# Editing a minibinder against a DUF2764 domain-containing protein

The target is a DUF2764 domain-containing protein from Spirochaetota.

Target sequence: MAYYYFLMAQLPAIIPSAKPSVNYQEYKELASRYLSRHDIKILDKLTLEPPRTGERTGSDVVDEWFERERSLRLNLAKLRGQKISRNVHITTGETEALALQVSVSQAARNAVSLENPLEAERQLLKLRLQWLEELRGNHFFDSEAVFIYGLTLLLRERGDRFTVEAGQDAYESIYTQILGEEA

Starting binder sequence: NSNEEYREIKLFAEEIADILKNGTKEDIDEAIKVFKKLDEDLRKKLIKELRKLIPDFDERFGELQ

Predicted structure:
Amino acid sequence: MAYYYFLMAQLPAIIPSAKPSVNYQEYKELASRYLSRHDIKILDKLTLEPPRTGERTGSDVVDEWFERERSLRLNLAKLRGQKISRNVHITTGETEALALQVSVSQAARNAVSLENPLEAERQLLKLRLQWLEELRGNHFFDSEAVFIYGLTLLLRERGDRFTVEAGQDAYESIYTQILGEEA
Amino acid sequence: NSNEEYREIKLFAEEIADILKNGTKEDIDEAIKVFKKLDEDLRKKLIKELRKLIPDFDERFGELQ
């Protein structure tokens, strides 16, 4: 495990209520000045899409985060498939025993139960960010901390695009409705 | 409303596409099972979105059409 005290000490805090002052590409450029070749290769390949099951990134923390993401995406697909089939209303499932922790299946159910899919995406963004904080744990200055900071930036940049994408979807929906000629 | 329905279909297509590209055999089979339970109108809308997300969709997943 490598340690990057100087790099991590100079990074701006990522504050939930404020736009990050550094973007992911700027972060990669800065980090590349300090990281070993091994860690640069991991950082360069960071993405929000999990790799194929069984592929390892070289980071145990990133691999665990991707395992949670894979489970979440499968649960979302099953539940959204039921919802879209128009005869199934998704209700909030039964409460988990631990009030501070939500299982992946319950989180997916909660998100899909929302009528507004934009709010579902915002709720899921919060969950994904919480997972990164849990996995960071005591990683403050090591290579795992470097990768978690990078994933946090990618998630925040993804969240910043939700409003623009919702506007584009609304435009495309209206365009299809006008051309569709439905009574 | 129709805006939310369209975004819901897009989100579902994104979830299915990711599983088809990166899932285990079991996950892919389960996603295909979910897809095949949809009525024809929904499948057509989803295929339109899947073509945007998977450039070689017709070559790799033509049996879903």
């Amino acid at each position: 495990m490598a340690y990057y005290y100087f790099l991590m000490a100079q990074l701006p805090a990522i504050i939930p209520s404020a736009k990050p002052s550094v973007n992911y590409q700027e972060y990669k450029e800065l980090a590349s000045r300090y990281l070993s070749r091994h860690d640069i290769k991991i950082l360069d390949k960071l993405t929000l899409e999990p790799p194929r099951t069984g592929e390892r990134t070289g980071s145990d923390v990133v691999d665990e985060w991707f395992e949670r993401e894979r489970s979440l995406r499968l649960n979302l697909a099953k539940l959204r498939g039921q919802k879209i089939s128009r005869n199934v209303h998704i209700t909030t499932g039964e409460t988990e025993a631990l009030a501070l922790q939500v299982s992946v299946s319950q989180a997916a159910r909660n998100a899909v139960s929302l009528e507004n899919p934009l709010e579902a995406e915002r709720q899921l963004l919060k969950l994904r960010l919480q997972w990164l904080e849990e996995l960071r744990g005591n990683h403050f200055f090591d290579s795992e901390a470097v990768f978690i900071y990078g994933l946090t930036l990618l998630l925040r940049e993804r969240g910043d695009r939700f409003t623009v994408e919702a506007g584009q979807d609304a435009y495309e929906s209206i365009y299809t409705q006008i051309l569709g000629e439905e009574a | 409303n129709s805006n939310e329905e369209y975004r819901e279909i897009k989100l579902f297509a994104e979830e299915i596409a990711d599983i088809l590209k990166n899932g285990t055999k079991e996950d892919i089979d389960e996603a295909i099972k979910v897809f095949k339970k949809l009525d024809e109108d929904l499948r057509k809308k989803l295929i339109k979105e899947l073509r945007k997300l998977i450039p070689d969709f017709d070559e790799r997943f033509g049996e879903l059409q």

Every structure and binding outcome here is a computed prediction, with no experimental measurement behind it.

## 1. p.Glu4Pro

The starting design is the first reference. Its Glu4, in helix 1, rests against target Pro117. Would p.Glu4Pro be a gain or a loss for predicted binding?

Result: A large loss. The variant cannot be placed reliably on the target. Proline lacks an amide hydrogen and restricts the backbone, so it may disturb the start of this helix.

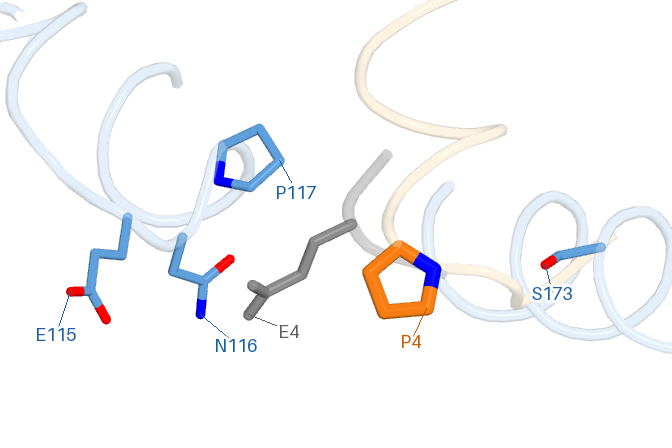
Binder p.Glu4Pro, overlaid on the reference pose near target Glu115, Asn116, Pro117 and Ser173, with the old side chain gray, the new one orange and target residues blue. Only one of the repeated predictions is pictured each time, with dashes for its possible hydrogen bonds; a bond that most other predictions lack is treated as absent in the text.

## 2. p.Leu42Trp

Binder Leu42, in helix 3, touches target Ile84. Is p.Leu42Trp predicted to improve binding, or is it a liability?

Result: It is a liability. Trp42 still meets target Ile84, as binder Leu38 now does, and binder Glu14 pairs with target Arg158. However, binder Glu8 loses its packing and salt bridge with target Arg80. The bulky ring may shift how helix 1 sits.

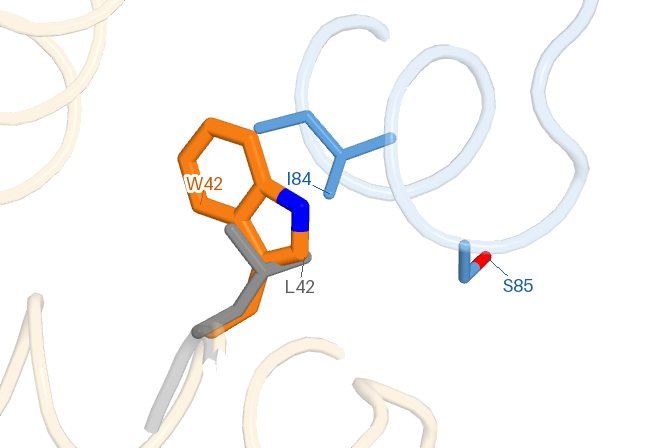
Binder p.Leu42Trp beside target Ile84 and Ser85.

## 3. p.Arg60Gln

Binder Arg60, in helix 4, lies near another positive charge, target Arg52. True or false: p.Arg60Gln is predicted to bind less tightly than the reference.

Result: True, by a wide margin. Gln60 makes no lasting target contact, and binder Arg7 loses its salt bridge to target Glu165. Removing a repulsion might seem helpful, and the contacts do not readily explain so large a loss.

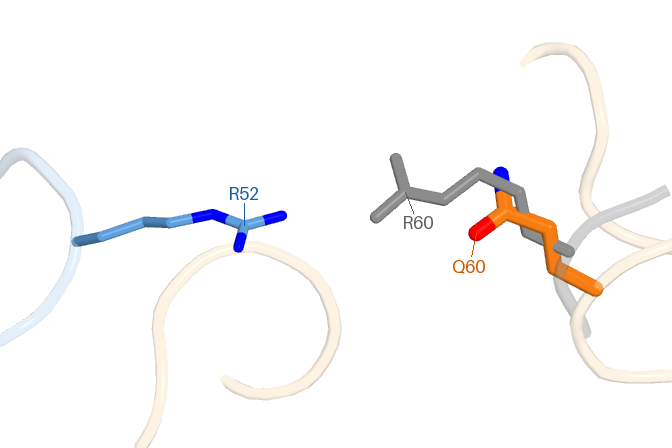
Binder p.Arg60Gln with target Arg52.

## 4. p.Glu14Lys

Binder Glu14, in helix 1, has no consistent target contact. How would you characterise the predicted outcome of p.Glu14Lys?

Result: Improved binding in the model, making this variant the reference. Lys14 lies against target Ile178 and the binder shifts, bringing its Ile19 onto target Arg73 and its Glu30 onto target Leu74. Binder Glu4 leaves target Pro117, while binder Arg7 loses both a repulsion from target Arg158 and a salt bridge to target Glu165. Lysine's long hydrocarbon stem suits an isoleucine neighbour, though the benefit may come from the repositioning as a whole.

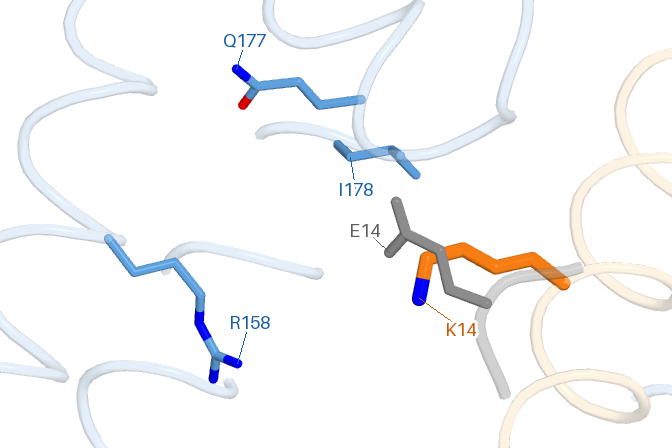
Binder p.Glu14Lys with target Arg158, Gln177 and Ile178.

## 5. p.Arg60Trp

In the new reference, binder Arg60 still sits near target Arg52. Is predicted binding diminished by p.Arg60Trp?

Result: No; it is enhanced, and the reference now carries Lys14 and Trp60. The tryptophan has no persistent target contact. Binder Asn22 gains packing against target Glu49, and binder Glu15 leaves target Ala77. Charge removal alone is an unlikely explanation, since glutamine fares badly, albeit in the starting design. The large ring may instead help the binder's own packing.

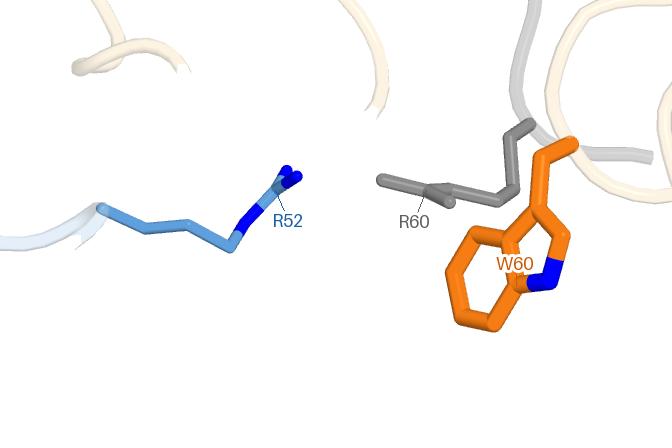
Binder p.Arg60Trp with target Arg52.

## 6. p.Leu11His

Binder Leu11, in helix 1, nestles against target Arg80 and Pro117. Would p.Leu11His be a gain or a loss for predicted binding?

Result: A large loss, with no dependable bound arrangement. The proline ring and arginine stem offer a nonpolar surface, which probably suits leucine better than a flat, polar imidazole.

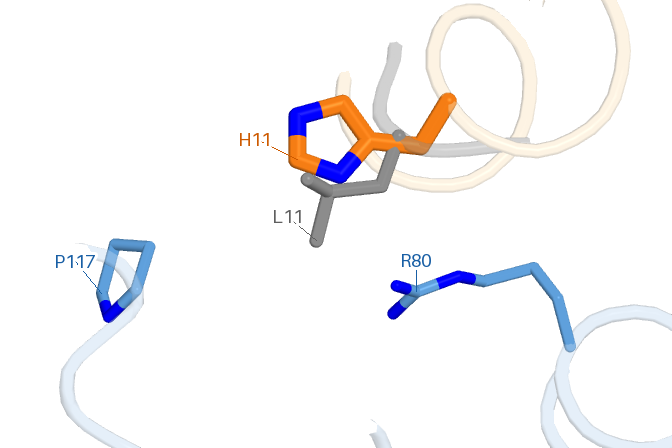
Binder p.Leu11His beside target Arg80 and Pro117.

## 7. p.Thr24Ser

Binder Thr24, in the loop after helix 1, contacts target Arg70. Does p.Thr24Ser improve modelled binding, or is it a liability?

Result: It is a serious liability. Ser24 touches target Thr53 instead, forming a backbone hydrogen bond. Among other shifts, binder Leu11 leaves target Pro117, binder Asn22 leaves target Glu49, and binder Leu20 loses its backbone hydrogen bond with target Arg52. Threonine's methyl group may hold the loop in a shape that supports these contacts.

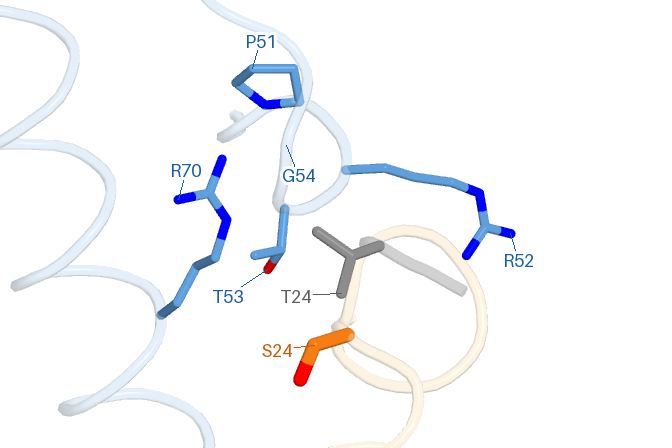
Binder p.Thr24Ser with target Pro51, Arg52, Thr53, Gly54 and Arg70.

## 8. p.Glu15Leu

Binder Glu15, in helix 1, lies against target Leu76 and Arg80, forming a salt bridge with the latter. True or false: p.Glu15Leu is expected to bind less tightly than the reference.

Result: True, much less tightly. No convincing complex emerges. Leucine offers nonpolar packing but cannot pair with the arginine's charge, which probably matters more here.

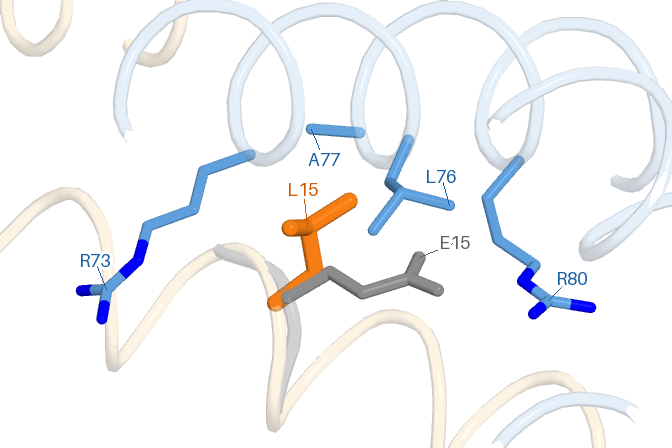
Binder p.Glu15Leu, overlaid on the reference pose near target Arg73, Leu76, Ala77 and Arg80.

## 9. p.Ile19Leu

Binder Ile19, late in helix 1, touches target Arg73 and Leu74. How would you characterise the outcome of p.Ile19Leu?

Result: Predicted binding is greatly impaired. Leu19 keeps both partners, and contacts even appear elsewhere, with target Tyr175, Ala77 and Thr53. The contacts therefore do not explain the loss; isoleucine's branching may simply fit better.

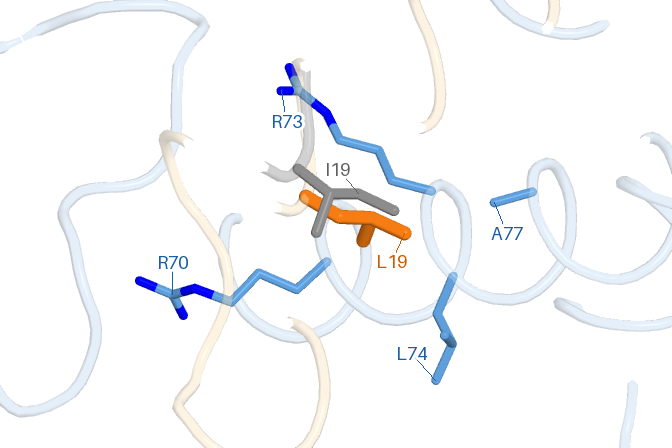
Binder p.Ile19Leu with target Arg70, Arg73, Leu74 and Ala77.

## 10. p.Leu11Glu

Binder Leu11 contacts target Arg80 and Pro117. Is predicted binding diminished in the p.Leu11Glu variant?

Result: Yes, sharply. Glu11 touches target Arg80 without forming a salt bridge and loses target Pro117, while binder Asn22 gains a hydrogen bond to target Glu49. Despite the nearby arginine, a carboxylate probably pays too much for shedding water at this position.

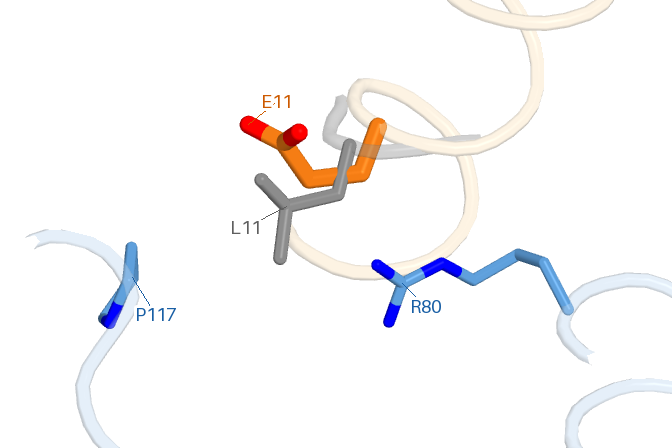
Binder p.Leu11Glu beside target Arg80 and Pro117.

## 11. p.Asp27Gly

Binder Asp27, in helix 2, only grazes target Arg70 and Leu74. Would p.Asp27Gly be a gain or a loss for computed binding?

Result: A large loss, and the binder's placement becomes uncertain. With so little direct contact at stake, a plausible cause is that flexible glycine loosens helix 2.

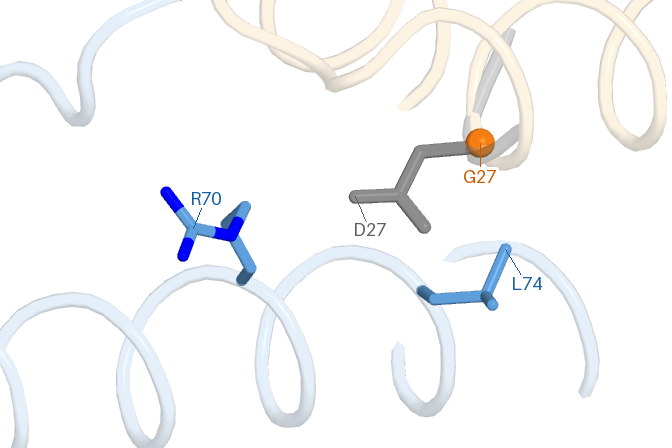
Binder p.Asp27Gly, overlaid on the reference pose near target Arg70 and Leu74.

## 12. p.Asp27Pro

The reference retains Asp27 and its light contact with target Arg70 and Leu74. Does p.Asp27Pro improve predicted binding, or is it a liability?

Result: It is a major liability, leaving no trustworthy model of the complex. Proline and glycine both tend to disrupt helices, so the two results may reflect backbone needs more than a need for aspartate itself.

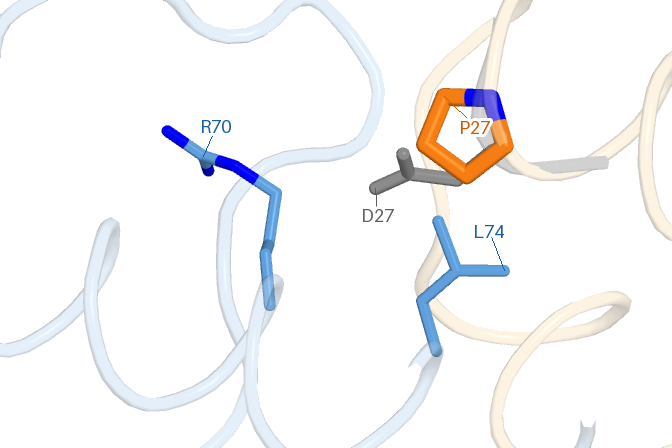
Binder p.Asp27Pro, overlaid on the reference pose near target Arg70 and Leu74.

## 13. p.Asn22Met

Binder Asn22, at the end of helix 1, rests on target Glu49. True or false: p.Asn22Met is predicted to bind less tightly than the reference.

Result: True, far less tightly. The variant finds no well-defined position. A short, polar amide may suit this target loop better than a longer, nonpolar methionine.

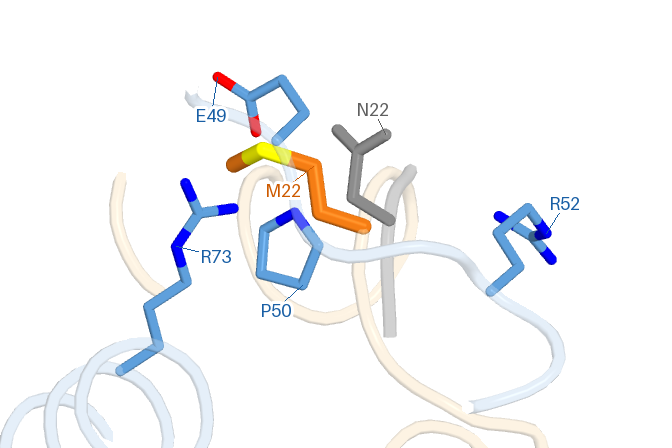
Binder p.Asn22Met, overlaid on the reference pose near target Glu49, Pro50, Arg52 and Arg73.

## 14. p.Leu11Trp

Binder Leu11 presents a medium-sized aliphatic side chain to target Arg80 and Pro117. How would you characterise the outcome of p.Leu11Trp?

Result: Modelled binding is severely impaired, although Trp11 keeps both partners and also reaches target Glu121. Together with histidine and glutamate, this suggests that the site prefers leucine's size and shape as well as its nonpolar character.

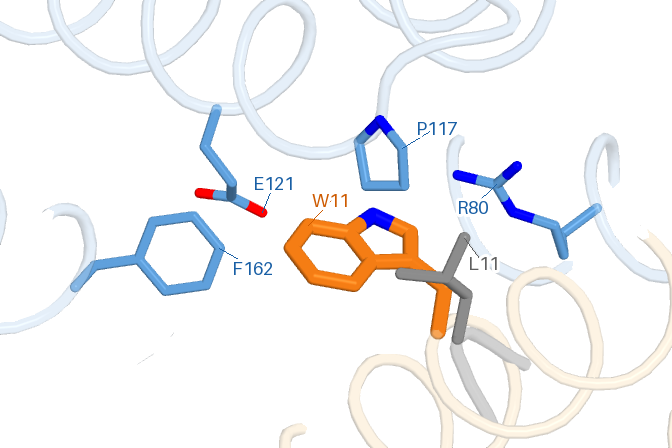
Binder p.Leu11Trp with target Arg80, Pro117, Glu121 and Phe162.

## 15. p.Glu8Tyr

Binder Glu8, in helix 1, forms salt bridges with target Arg80 and Lys83 and touches target Ile84. Is predicted binding diminished by p.Glu8Tyr?

Result: Yes, greatly, and no reliable docking arrangement remains. Neutral, bulky tyrosine cannot replace either salt bridge, which likely removes an anchor at this positive patch.

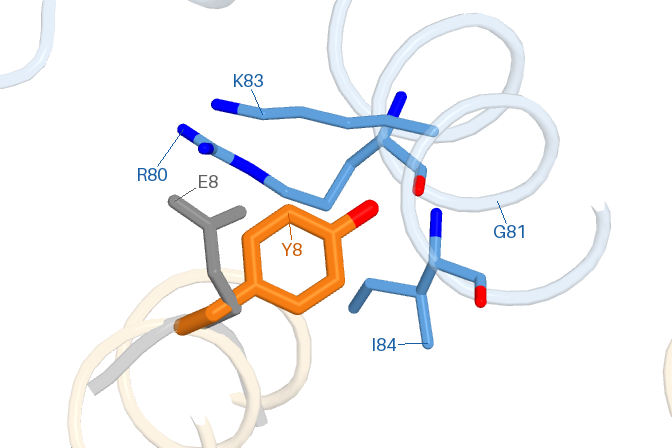
Binder p.Glu8Tyr, overlaid on the reference pose near target Arg80, Gly81, Lys83 and Ile84.

## 16. p.Glu15His

Binder Glu15 touches target Leu76 and pairs with target Arg80. Would p.Glu15His be a gain or a loss for predicted binding?

Result: A large loss, with the bound geometry left unresolved. Histidine can form hydrogen bonds but, like leucine, lacks the negative charge this site appears to need.

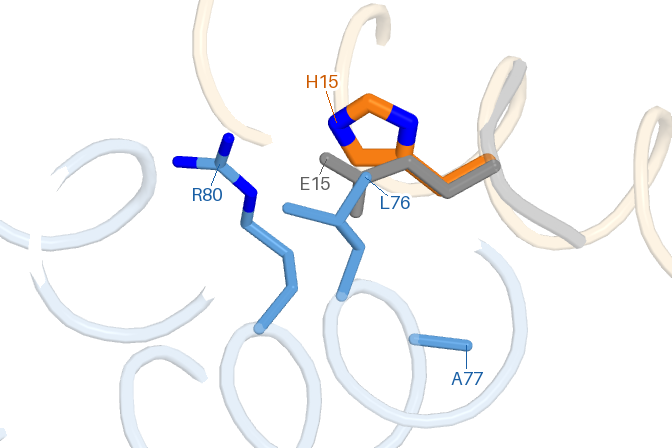
Binder p.Glu15His, overlaid on the reference pose near target Leu76, Ala77 and Arg80.

## 17. p.Glu30Arg

Binder Glu30, in helix 2, lies against target Leu74 and forms a salt bridge with target Lys78. Does p.Glu30Arg improve computed binding, or is it a liability?

Result: It is a severe liability, and the binder cannot be positioned with confidence. Reversing the charge probably turns attraction to the lysine into repulsion.

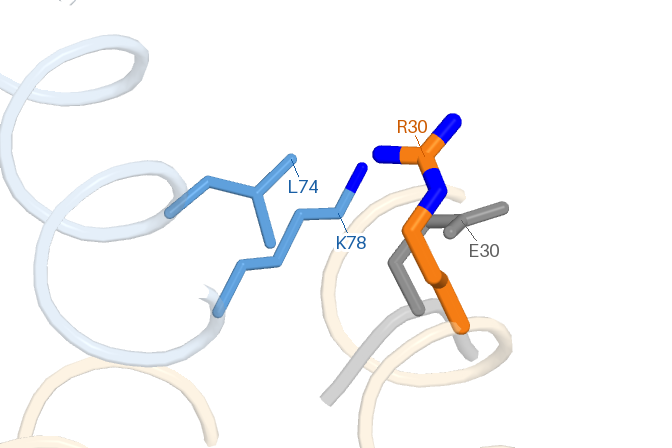
Binder p.Glu30Arg, overlaid on the reference pose near target Leu74 and Lys78.

## 18. p.Glu15Gln

Binder Glu15 combines packing against target Leu76 and Arg80 with a salt bridge to that arginine. True or false: p.Glu15Gln is expected to bind less tightly than the reference.

Result: True, and by a lot, with no credible bound structure. Glutamine nearly matches glutamate in size and shape, so this is the clearest hint that the charge itself matters.

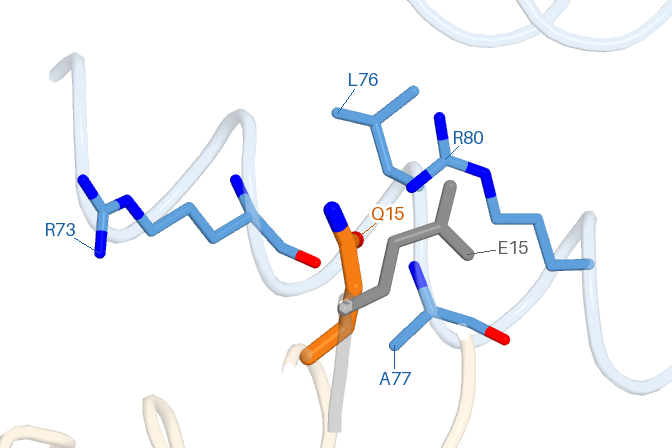
Binder p.Glu15Gln with target Arg73, Leu76, Ala77 and Arg80.

## The final design and what this target wants

The best design is variant 5, p.Glu14Lys/p.Arg60Trp. It is predicted to bind far better than the start, with a confidently modelled interface.

Final binder sequence: NSNEEYREIKLFAKEIADILKNGTKEDIDEAIKVFKKLDEDLRKKLIKELRKLIPDFDEWFGELQ

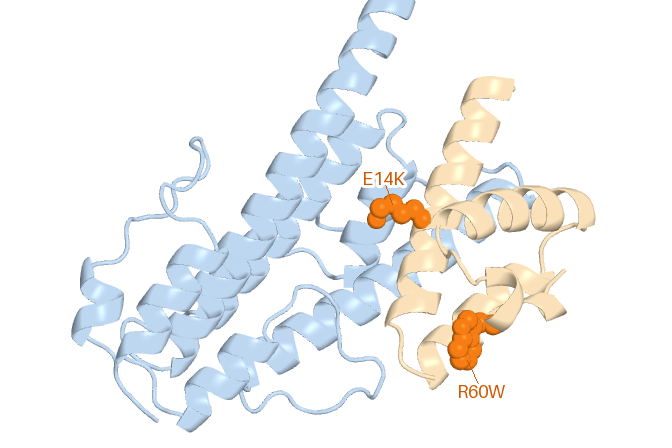
The whole final complex, with the target pale blue, the binder pale orange and the side chains of p.Glu14Lys/p.Arg60Trp as orange spheres.

The predictions favor acidic side chains facing the target's basic helix: binder Glu8 against target Arg80 and Lys83, binder Glu15 against target Arg80, and binder Glu30 against target Lys78. Among these they favor closely fitted nonpolar residues, with binder Leu11 on target Arg80 and Pro117, binder Ile19 on target Arg73 and Leu74, and binder Leu42 on target Ile84. Binder Phe12, Asp18 and Val34 also contact that helix, though no variant tests them.

Near the target loop, binder Leu20 and Lys21 make backbone hydrogen bonds with target Arg52, and the models prefer keeping binder Asn22 and Thr24. Binder Lys14 and Trp60 are favored without being steady contacts in the final interface, so their benefit may be indirect.

The predictions disfavor neutralising or reversing the acidic anchors, putting tryptophan at binder position 11 or 42, making position 11 polar, and placing proline at 4 or 27, glycine at 27 or glutamine at 60. Even the conservative edits at 19 and 24 carry a large predicted cost.